# Editing a minibinder against an aminoglycoside phosphotransferase

The starting design is a 64-residue minibinder that lays two helices and their connecting loop against an aminoglycoside phosphotransferase from a Flavobacteriales bacterium. All structures and effects on binding described here come from a structure prediction model, with no laboratory measurement behind them.

Target sequence: MNKPQTLRSLIDAWFRKQGFRQLRFKGPTERITTHHMDHTLVYKLHNRPDHDTFYKEATGGSLIVFEVSTQDGAVRYDGYCPLLLFGIWERKLSFKADAGKLAPYRKEGFEMEQQFLALLERHSSGQT

Starting design: MSKKEKEIKAYKEDIELLEKMIKFKANLIETGRAFDPGRKANEIKIDAKNIQQLIKLIEELEAE

This is the structural model for those sequences.
Amino acid sequence: MNKPQTLRSLIDAWFRKQGFRQLRFKGPTERITTHHMDHTLVYKLHNRPDHDTFYKEATGGSLIVFEVSTQDGAVRYDGYCPLLLFGIWERKLSFKADAGKLAPYRKEGFEMEQQFLALLERHSSGQT
Amino acid sequence: MSKKEKEIKAYKEDIELLEKMIKFKANLIETGRAFDPGRKANEIKIDAKNIQQLIKLIEELEAE
């Protein structure tokens, strides 16, 4: 009943439980749109071989993205908040006056990265 | 606590968060878990620049 899941199914279940969607690429790039107040925010994500892309909207219309590979019997991943397509990127916001805005969505993304690493470490130490 | 003091405290909390994020990303690179270590290294560079900007903002408020 409570048998260990396969590593891949554990990862898929975790992303689903956290509210992530898996991005299905039709070509080399895809656009993800979010909305915040009266603004439409557009992000462009790149299709990369050897990994799957999961994404979720975060505070302020920001986006949390994970790129995950399980091909070599190990998990490699990157979690990040992508750049806006049209140049109102967080660097500009966080560089001058928006340290507080940086904290909300950057904090959310960082917490997700920590939880994902903990999931992977628990699997490798207790499920093998 | 004054409005100025609250703002400085918030910036210091953001600096602490960024320091933790840098350490986390560095560990991912070191342990071979980062899929794109070059991108992770660039993220660390950006986090460090954000810390520098937050320090500057605190200094400006303390000089007022």
């Amino acid at each position: 009943m409570n048998k260990p899941q396969t590593l891949r199914s554990l990862i898929d279940a975790w992303f689903r439980k956290q509210g992530f969607r898996q991005l299905r690429f039709k070509g080399p790039t895809e656009r993800i749109t979010t909305h915040h107040m009266d603004h439409t925010l557009v992000y462009k994500l790149h299709n990369r071989p050897d990994h799957d892309t999961f994404y979720k909207e975060a505070t302020g219309g920001s986006l949390i993205v994970f790129e995950v590979s399980t091909q070599d019997g190990a998990v490699r991943y990157d979690g990040y908040c992508p750049l806006l397509l049209f140049g109102i990127w967080e660097r500009k916001l966080s560089f001058k006056a928006d340290a507080g805005k940086l904290a909300p969505y950057r904090k959310e993304g960082f917490e997700m990265e920590q939880q994902f690493l903990a999931l992977l470490e628990r699997h490798s130490s207790g499920q093998t | 606590m004054s409005k100025k003091e609250k703002e400085i405290k918030a910036y210091k909390e953001d600096i602490e968060l960024l320091e933790k994020m840098i350490k986390f990303k560095a560990n991912l690179i070191e342990t071979g878990r980062a899929f794109d270590p070059g991108r992770k290294a660039n993220e660390i560079k950006i986090d460090a620049k954000n810390i520098q900007q937050l320090i500057k903002l605190i200094e400006e408020l303390e000089a007022e």

The binder's first helix runs along a target helix, with Leu17, Lys20, Met21 and Phe24 gathered around the target's Phe110. Its loop meets a target strand, where binder Arg33 and Phe35 form backbone hydrogen bonds with Tyr77. From the second helix, Arg39, Lys40 and Asp47 make salt bridges to the target. Each trial edits the current lead, initially this design, and is compared with it.

## Trial 1: Positions 17 and 21

Changing leucine 17 to aspartate and methionine 21 to phenylalanine gives a design far inferior by the score. Both original side chains lie against the target's Phe110, with Leu17 also reaching Lys107, and the variant cannot be placed reliably. A carboxylate probably suits this aromatic surface poorly, but the pair does not separate the two effects.

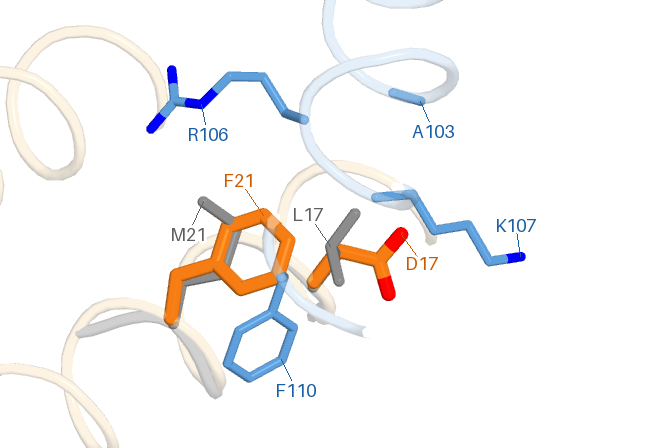
Leucine 17 to aspartate and methionine 21 to phenylalanine, overlaid on the earlier pose near target Lys107 and Phe110, with old side chains gray, new ones orange and target residues blue. In every panel, a dashed line is a polar contact in that particular model; a bond that most other predictions lack is treated as absent in the text.

## Trial 2: Position 24

Phenylalanine 24 to arginine is far inferior by the score. The first-helix ring covers the target's Phe110, Glu113, Gln114 and Leu117, whereas arginine yields no dependable pose. A long, charged side chain appears ill suited to this partly nonpolar patch, even with a glutamate nearby.

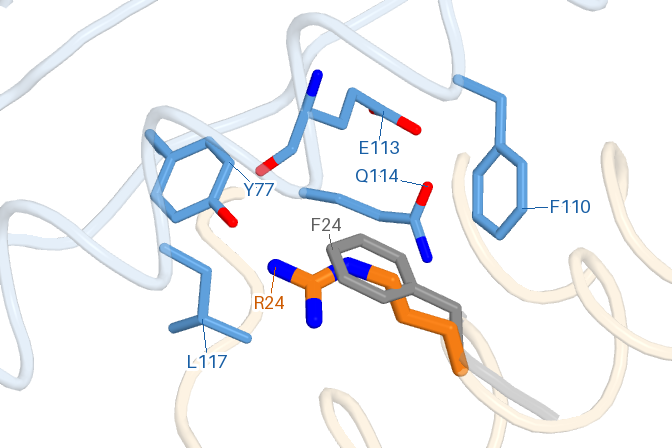
Phenylalanine 24 to arginine, overlaid on the earlier pose beside target Phe110, Glu113, Gln114 and Leu117.

## Trial 3: Position 21

On its own, methionine 21 to phenylalanine is inferior by the score. Methionine rests against the target's Phe110, and with the ring in its place the binding pose becomes uncertain. Perhaps the flexible chain fits where a rigid aromatic cannot. The starting design remains the current lead.

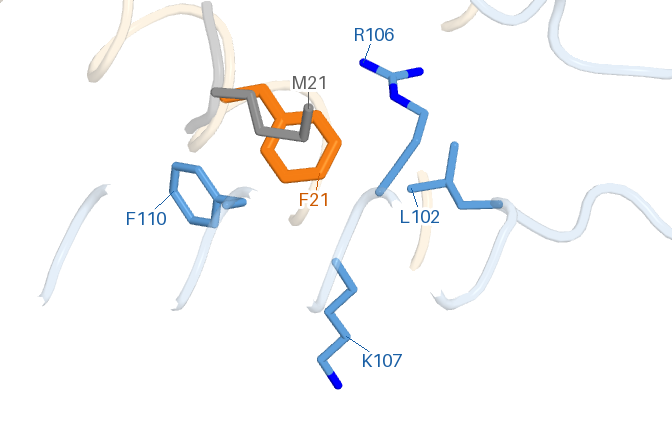
Methionine 21 to phenylalanine near target Leu102, Arg106, Lys107 and Phe110.

## Trial 4: Position 35

Phenylalanine 35 to leucine, in the loop, is superior by the score. Leucine keeps the backbone hydrogen bonds to the target's Tyr77 and Asp78 and still touches His51 and Arg76, but trades Arg48 and Ser69 for Glu67. Binder Asp36 no longer crowds the like-charged Asp78, although Lys40 loses its salt bridge to target Glu113. The smaller side chain may let the loop sit more comfortably on the strand. This variant becomes the current lead.

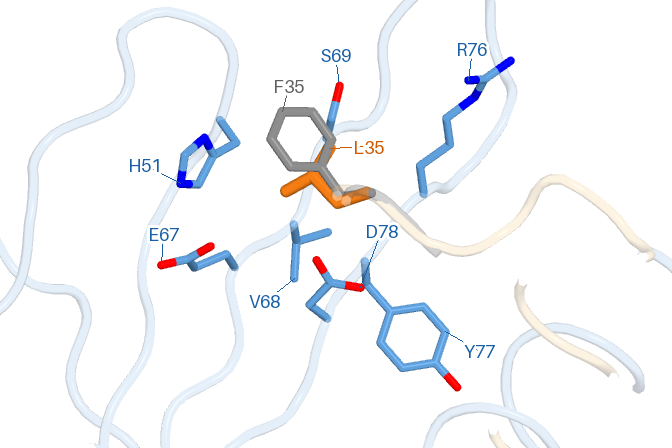
Phenylalanine 35 to leucine among target His51, Glu67, Ser69, Arg76, Tyr77 and Asp78.

## Trial 5: Position 35

The design with leucine 35 to histidine is inferior by the score. Histidine preserves the backbone pairing with target Tyr77 and touches Arg48, but gives up Glu67, Arg76 and the hydrogen bond to Asp78. Binder Asp36 again sits close to that aspartate. As with phenylalanine, a flat ring seems to fit less well than leucine, which stays.

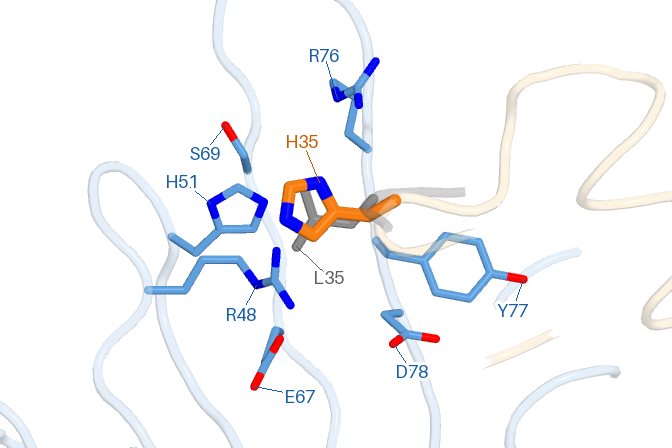
Leucine 35 to histidine near target Arg48, His51, Glu67, Arg76, Tyr77 and Asp78.

## Trial 6: Position 33

Arginine 33 to glutamine leaves the design about level by the score. This loop residue loses its contact with target Leu117 but retains the backbone hydrogen bond to Tyr77, and binder Lys40 regains its bridge to Glu113. The main chain probably does the useful work at this position. The current lead keeps arginine.

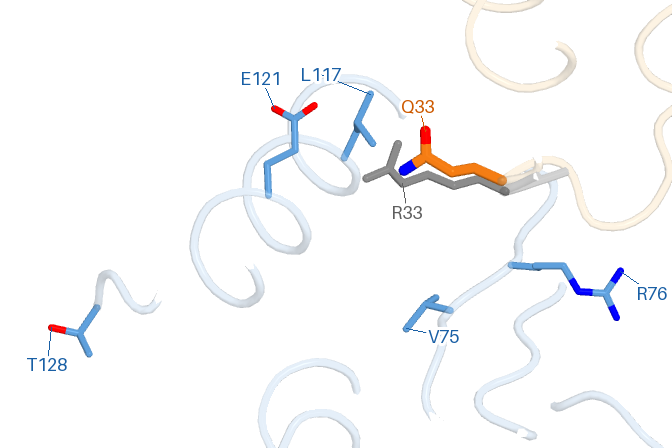
Arginine 33 to glutamine near target Val75, Arg76, Leu117 and Glu121.

## Trial 7: Positions 28 and 54

Together, leucine 28 to tryptophan and leucine 54 to alanine are inferior by the score. On the first helix, tryptophan keeps leucine's contacts with target Tyr77 and Leu117 and adds a hydrogen bond to the Tyr77 backbone. On the second, alanine no longer reaches target Ala99. Either the added bulk or the lost nonpolar contact could outweigh the new bond, and neither edit is retained.

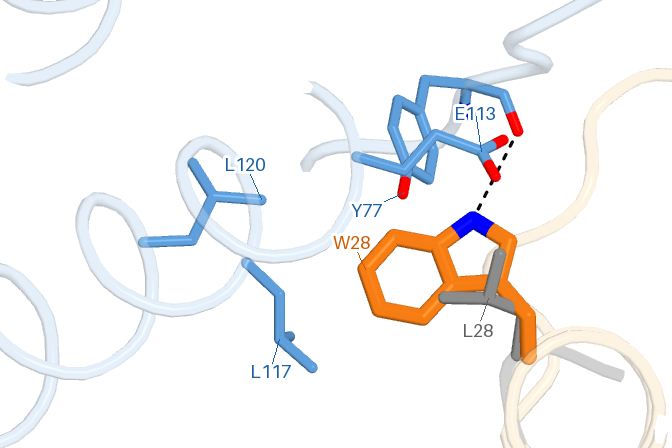
Leucine 28 to tryptophan beside target Tyr77, Glu113 and Leu117.

## Trial 8: Position 14

By the score, aspartate 14 to arginine makes little difference. The first-helix aspartate hydrogen-bonds to the backbone of target Lys101 and Leu102, while arginine simply lies against Leu102 and Ala103. Tolerance of a charge reversal suggests that those hydrogen bonds contribute little in this design. Aspartate stays.

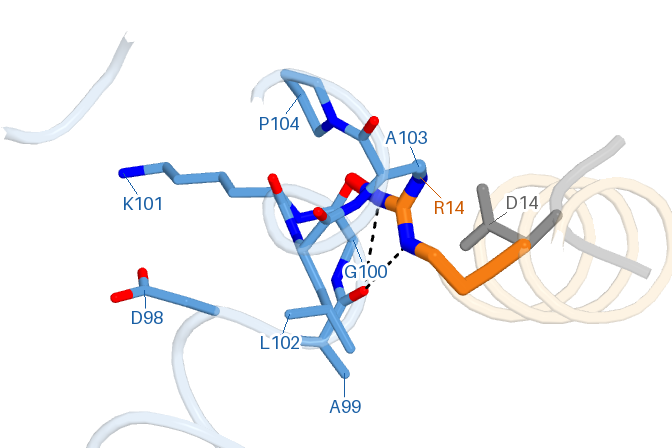
Aspartate 14 to arginine near target Gly100, Lys101, Leu102 and Ala103.

## Trial 9: Position 21

Methionine 21 to aspartate proves inferior by the score. Aspartate gains a salt bridge to the target's Arg106 but sits near the negative Glu113, and both it and binder Leu17 lose touch with Phe110. Taken with the phenylalanine result, this suggests that the site prefers a side chain both nonpolar and pliable.

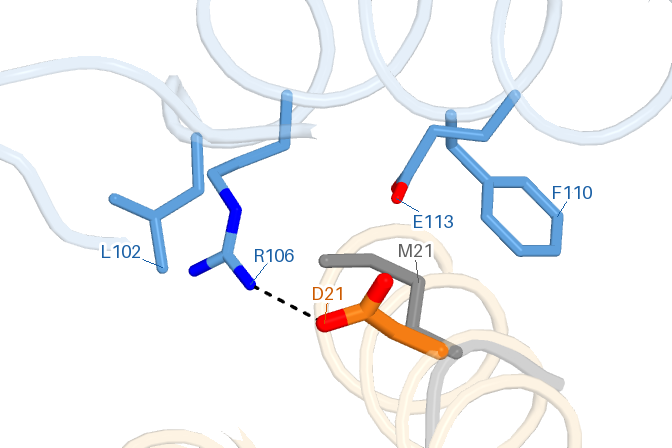
Methionine 21 to aspartate among target Arg106, Phe110 and Glu113.

## Trial 10: Positions 28 and 53

Pairing leucine 28 to phenylalanine with glutamine 53 to isoleucine is far inferior by the score. Phenylalanine keeps target Tyr77 but loses Leu117, while isoleucine, on the second helix, touches Phe95 just as glutamine does. Binder Tyr11 and Lys40 also slip away from target Gly100 and Asp78, respectively. These modest changes do not readily explain so large a drop or identify the edit responsible.

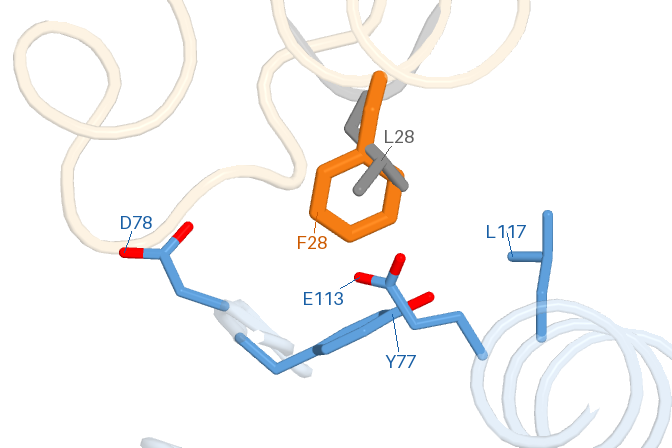
Leucine 28 to phenylalanine near target Tyr77, Glu113 and Leu117.

## Trial 11: Position 11

With tyrosine 11 to proline, the design is far inferior by the score. Tyrosine leans on the target's Gly100, and without it no trustworthy pose emerges. Proline removes the ring and also lacks the amide hydrogen a helix needs, so the cause may be a distorted first helix as much as a lost contact.

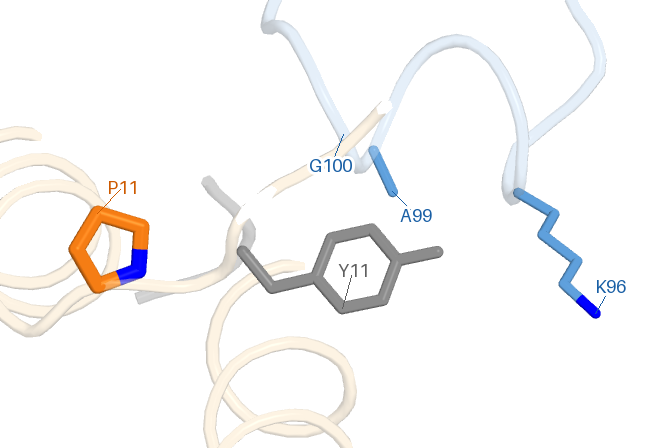
Tyrosine 11 to proline, overlaid on the earlier pose near target Lys96, Ala99 and Gly100.

## Trial 12: Position 24

Phenylalanine 24 to threonine comes out superior by the score. Threonine gives up the ring's contacts with target Glu113 and Leu117, but still touches Phe110 and now hydrogen-bonds to Gln114. Its methyl and hydroxyl groups plausibly suit the boundary between an aromatic and a polar residue, without the length or charge of arginine. The edit joins Leu35 in the current lead.

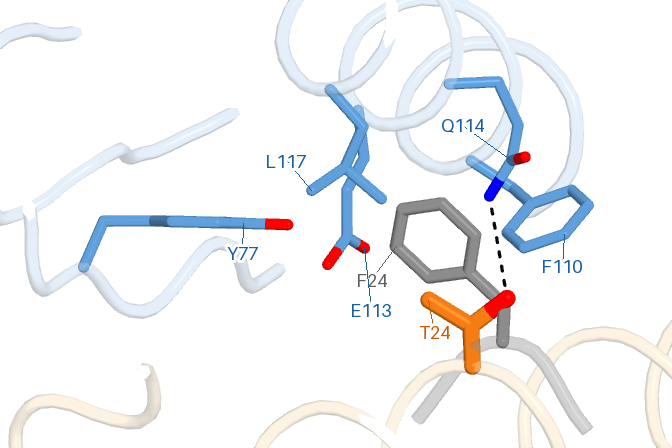
Phenylalanine 24 to threonine beside target Phe110, Glu113, Gln114 and Leu117.

## Trial 13: Positions 14 and 17

Combining aspartate 14 to leucine with leucine 17 to arginine makes the design far inferior by the score. Position 14 only grazes the target either way. Arg17 hydrogen-bonds to the backbone of target Ala103 and keeps Lys107 and Phe110, but loses Arg106, while binder Thr24 comes off Phe110. Adding positive charge near the target's Arg106 and Lys107 is a plausible cause, though neither edit is tested alone.

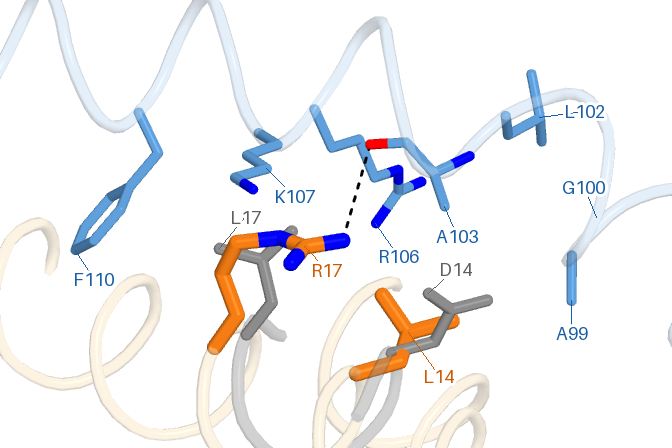
Leucine 17 to arginine and aspartate 14 to leucine near target Ala103, Arg106, Lys107 and Phe110.

## Trial 14: Positions 35 and 36

The loop edits leucine 35 to phenylalanine and aspartate 36 to asparagine are jointly inferior by the score. Position 35 loses its backbone hydrogen bonds to target Tyr77 and Asp78. Asparagine keeps neither the aspartate's salt bridge to target Arg48 nor its bond to Asp78, and binder Arg39 parts from Glu67. The loop appears to loosen, consistent with the earlier preference for leucine, although asparagine may contribute.

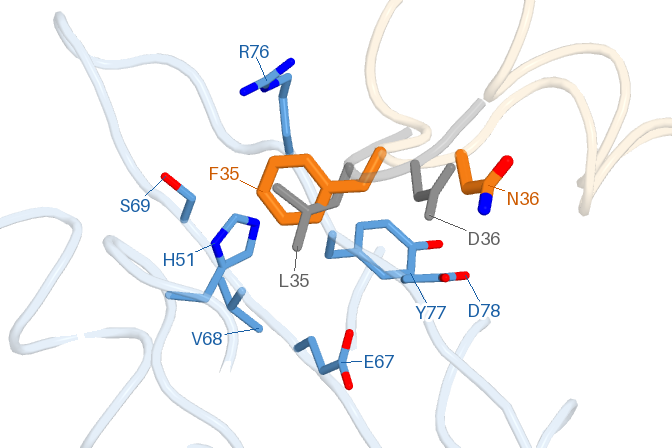
Leucine 35 to phenylalanine and aspartate 36 to asparagine near target His51, Glu67, Tyr77 and Asp78.

## Trial 15: Positions 47 and 56

Aspartate 47 to tyrosine with lysine 56 to glutamate, both on the second helix, is superior by the score. Position 47 exchanges a salt bridge to target Arg106 for nonpolar contact with Leu85. Arg106 now pairs with binder Asp14 and touches Leu18, and binder Lys25 gains a hydrogen bond to the backbone of target Gly79.

Position 56 makes no lasting target contact before or after. The rearrangement around tyrosine is a plausible explanation, but glutamate could act through overall charge or helix stability, so the credit belongs to the pair. Both enter the current lead.

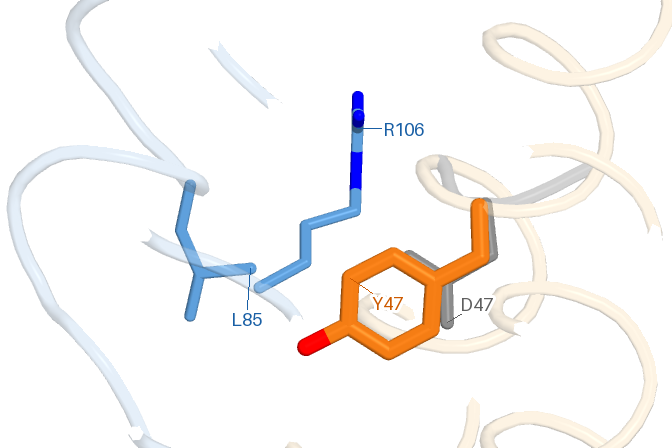
Aspartate 47 to tyrosine near target Leu85 and Arg106.

## Trial 16: Position 18

Leucine 18 to arginine is inferior by the score. The first-helix leucine lies against target Arg106, whereas arginine merely brushes Phe95. Binder Asp14 loses its bridge to Arg106, and Lys25 its bonds to target Gly79 and Glu113. Repulsion between the two arginines may unsettle this network.

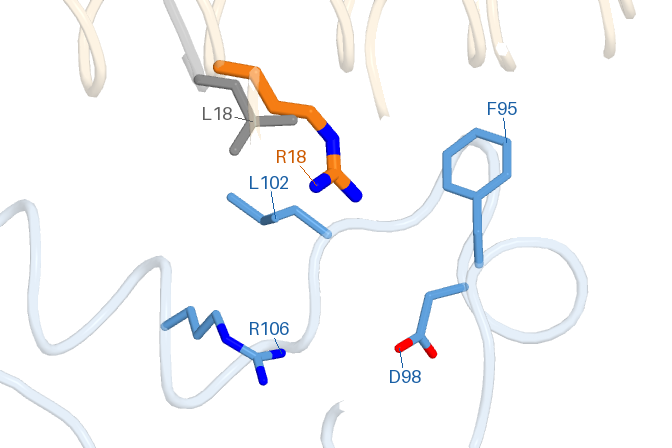
Leucine 18 to arginine near target Phe95, Leu102 and Arg106.

## Trial 17: Positions 11 and 28

A variant carrying tyrosine 11 to alanine and leucine 28 to glutamate is far inferior by the score. Alanine scarcely reaches target Gly100, while glutamate still touches Tyr77. Binder Asp14 and Leu17 both leave target Arg106, with Asp14 pairing with Lys107 instead. Losing the ring or placing a charge against Tyr77 could each disturb the first helix.

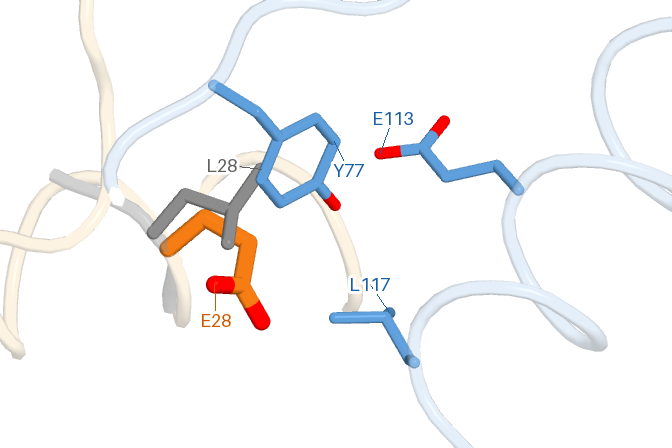
Leucine 28 to glutamate near target Tyr77, Glu113 and Leu117.

## Trial 18: Positions 11 and 35

Tyrosine 11 to asparagine plus leucine 35 to isoleucine is far inferior by the score. The pose shifts, leaving asparagine with only a glancing contact to target Lys101. Isoleucine keeps leucine's neighbours but loses the backbone hydrogen bonds to target Tyr77 and Asp78, perhaps because it branches so close to the main chain. Binder Asp14 and Leu17 leave Arg106 as in the previous trial, hinting at a role for Tyr11 without isolating it.

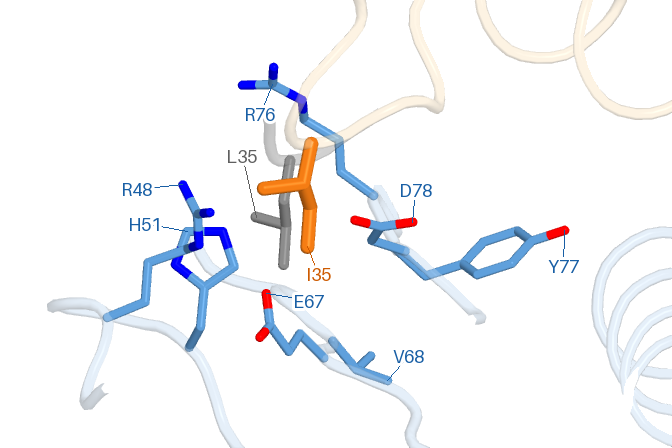
Leucine 35 to isoleucine among target Arg48, His51, Glu67, Tyr77 and Asp78.

## Trial 19: Position 25

Changing lysine 25 to glutamate is far inferior by the score. This first-helix lysine hydrogen-bonds to the backbone of target Gly79 and forms a salt bridge with Glu113. Glutamate does neither and brings a like charge up to Glu113. Binder Tyr11 and Asp14 lose contacts too, suggesting that the repulsion is felt along the helix. Lysine stays.

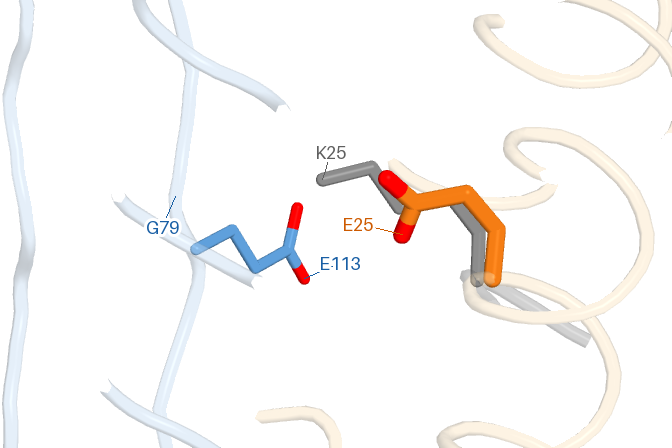
Lysine 25 to glutamate beside target Gly79 and Glu113.

## What this target wants from a binder

The best design is the one from trial 15, carrying phenylalanine 24 to threonine, phenylalanine 35 to leucine, aspartate 47 to tyrosine and lysine 56 to glutamate. It is far superior to the start by the score, and its interface is predicted with confidence.

Final design: MSKKEKEIKAYKEDIELLEKMIKTKANLIETGRALDPGRKANEIKIYAKNIQQLIELIEELEAE

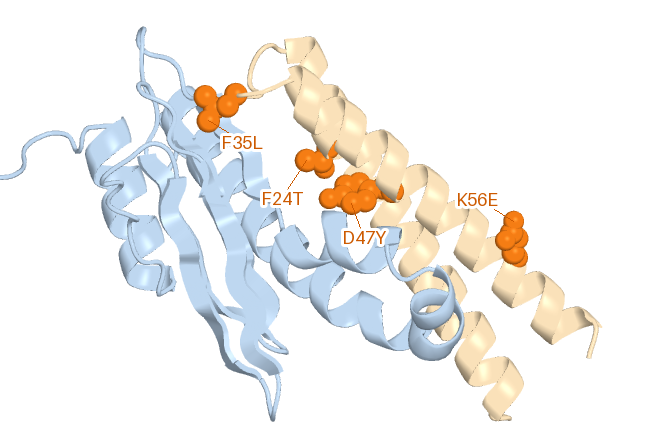
The whole final complex, with the target pale blue, the binder pale orange and side chains that differ from the start as orange spheres.

Along the first helix, the predictions favor pliable nonpolar side chains around the target's Arg106 and Phe110: Leu17, Leu18 and Met21. They prefer a small threonine at 24, able to bond to target Gln114, and a lysine at 25 facing Gly79 and Glu113. Tyr11 and Leu28 look worth keeping, though most evidence for them comes from paired edits.

In the loop, the predictions favor preserving the backbone bonds to target Tyr77 and Asp78, with leucine at 35 and some freedom at 33. On the second helix, the modelled interface uses Arg39 and Lys40 against the acidic patch of target Glu67 and Asp78, and Tyr47, introduced together with Glu56, against Leu85.

The predictions disfavor rings at 21 and 35, arginine at 18 and 24, acids at 21 and 25 near target Glu113, and proline at 11. They also show that a new hydrogen bond or salt bridge need not improve a design when nonpolar contacts are lost along with it.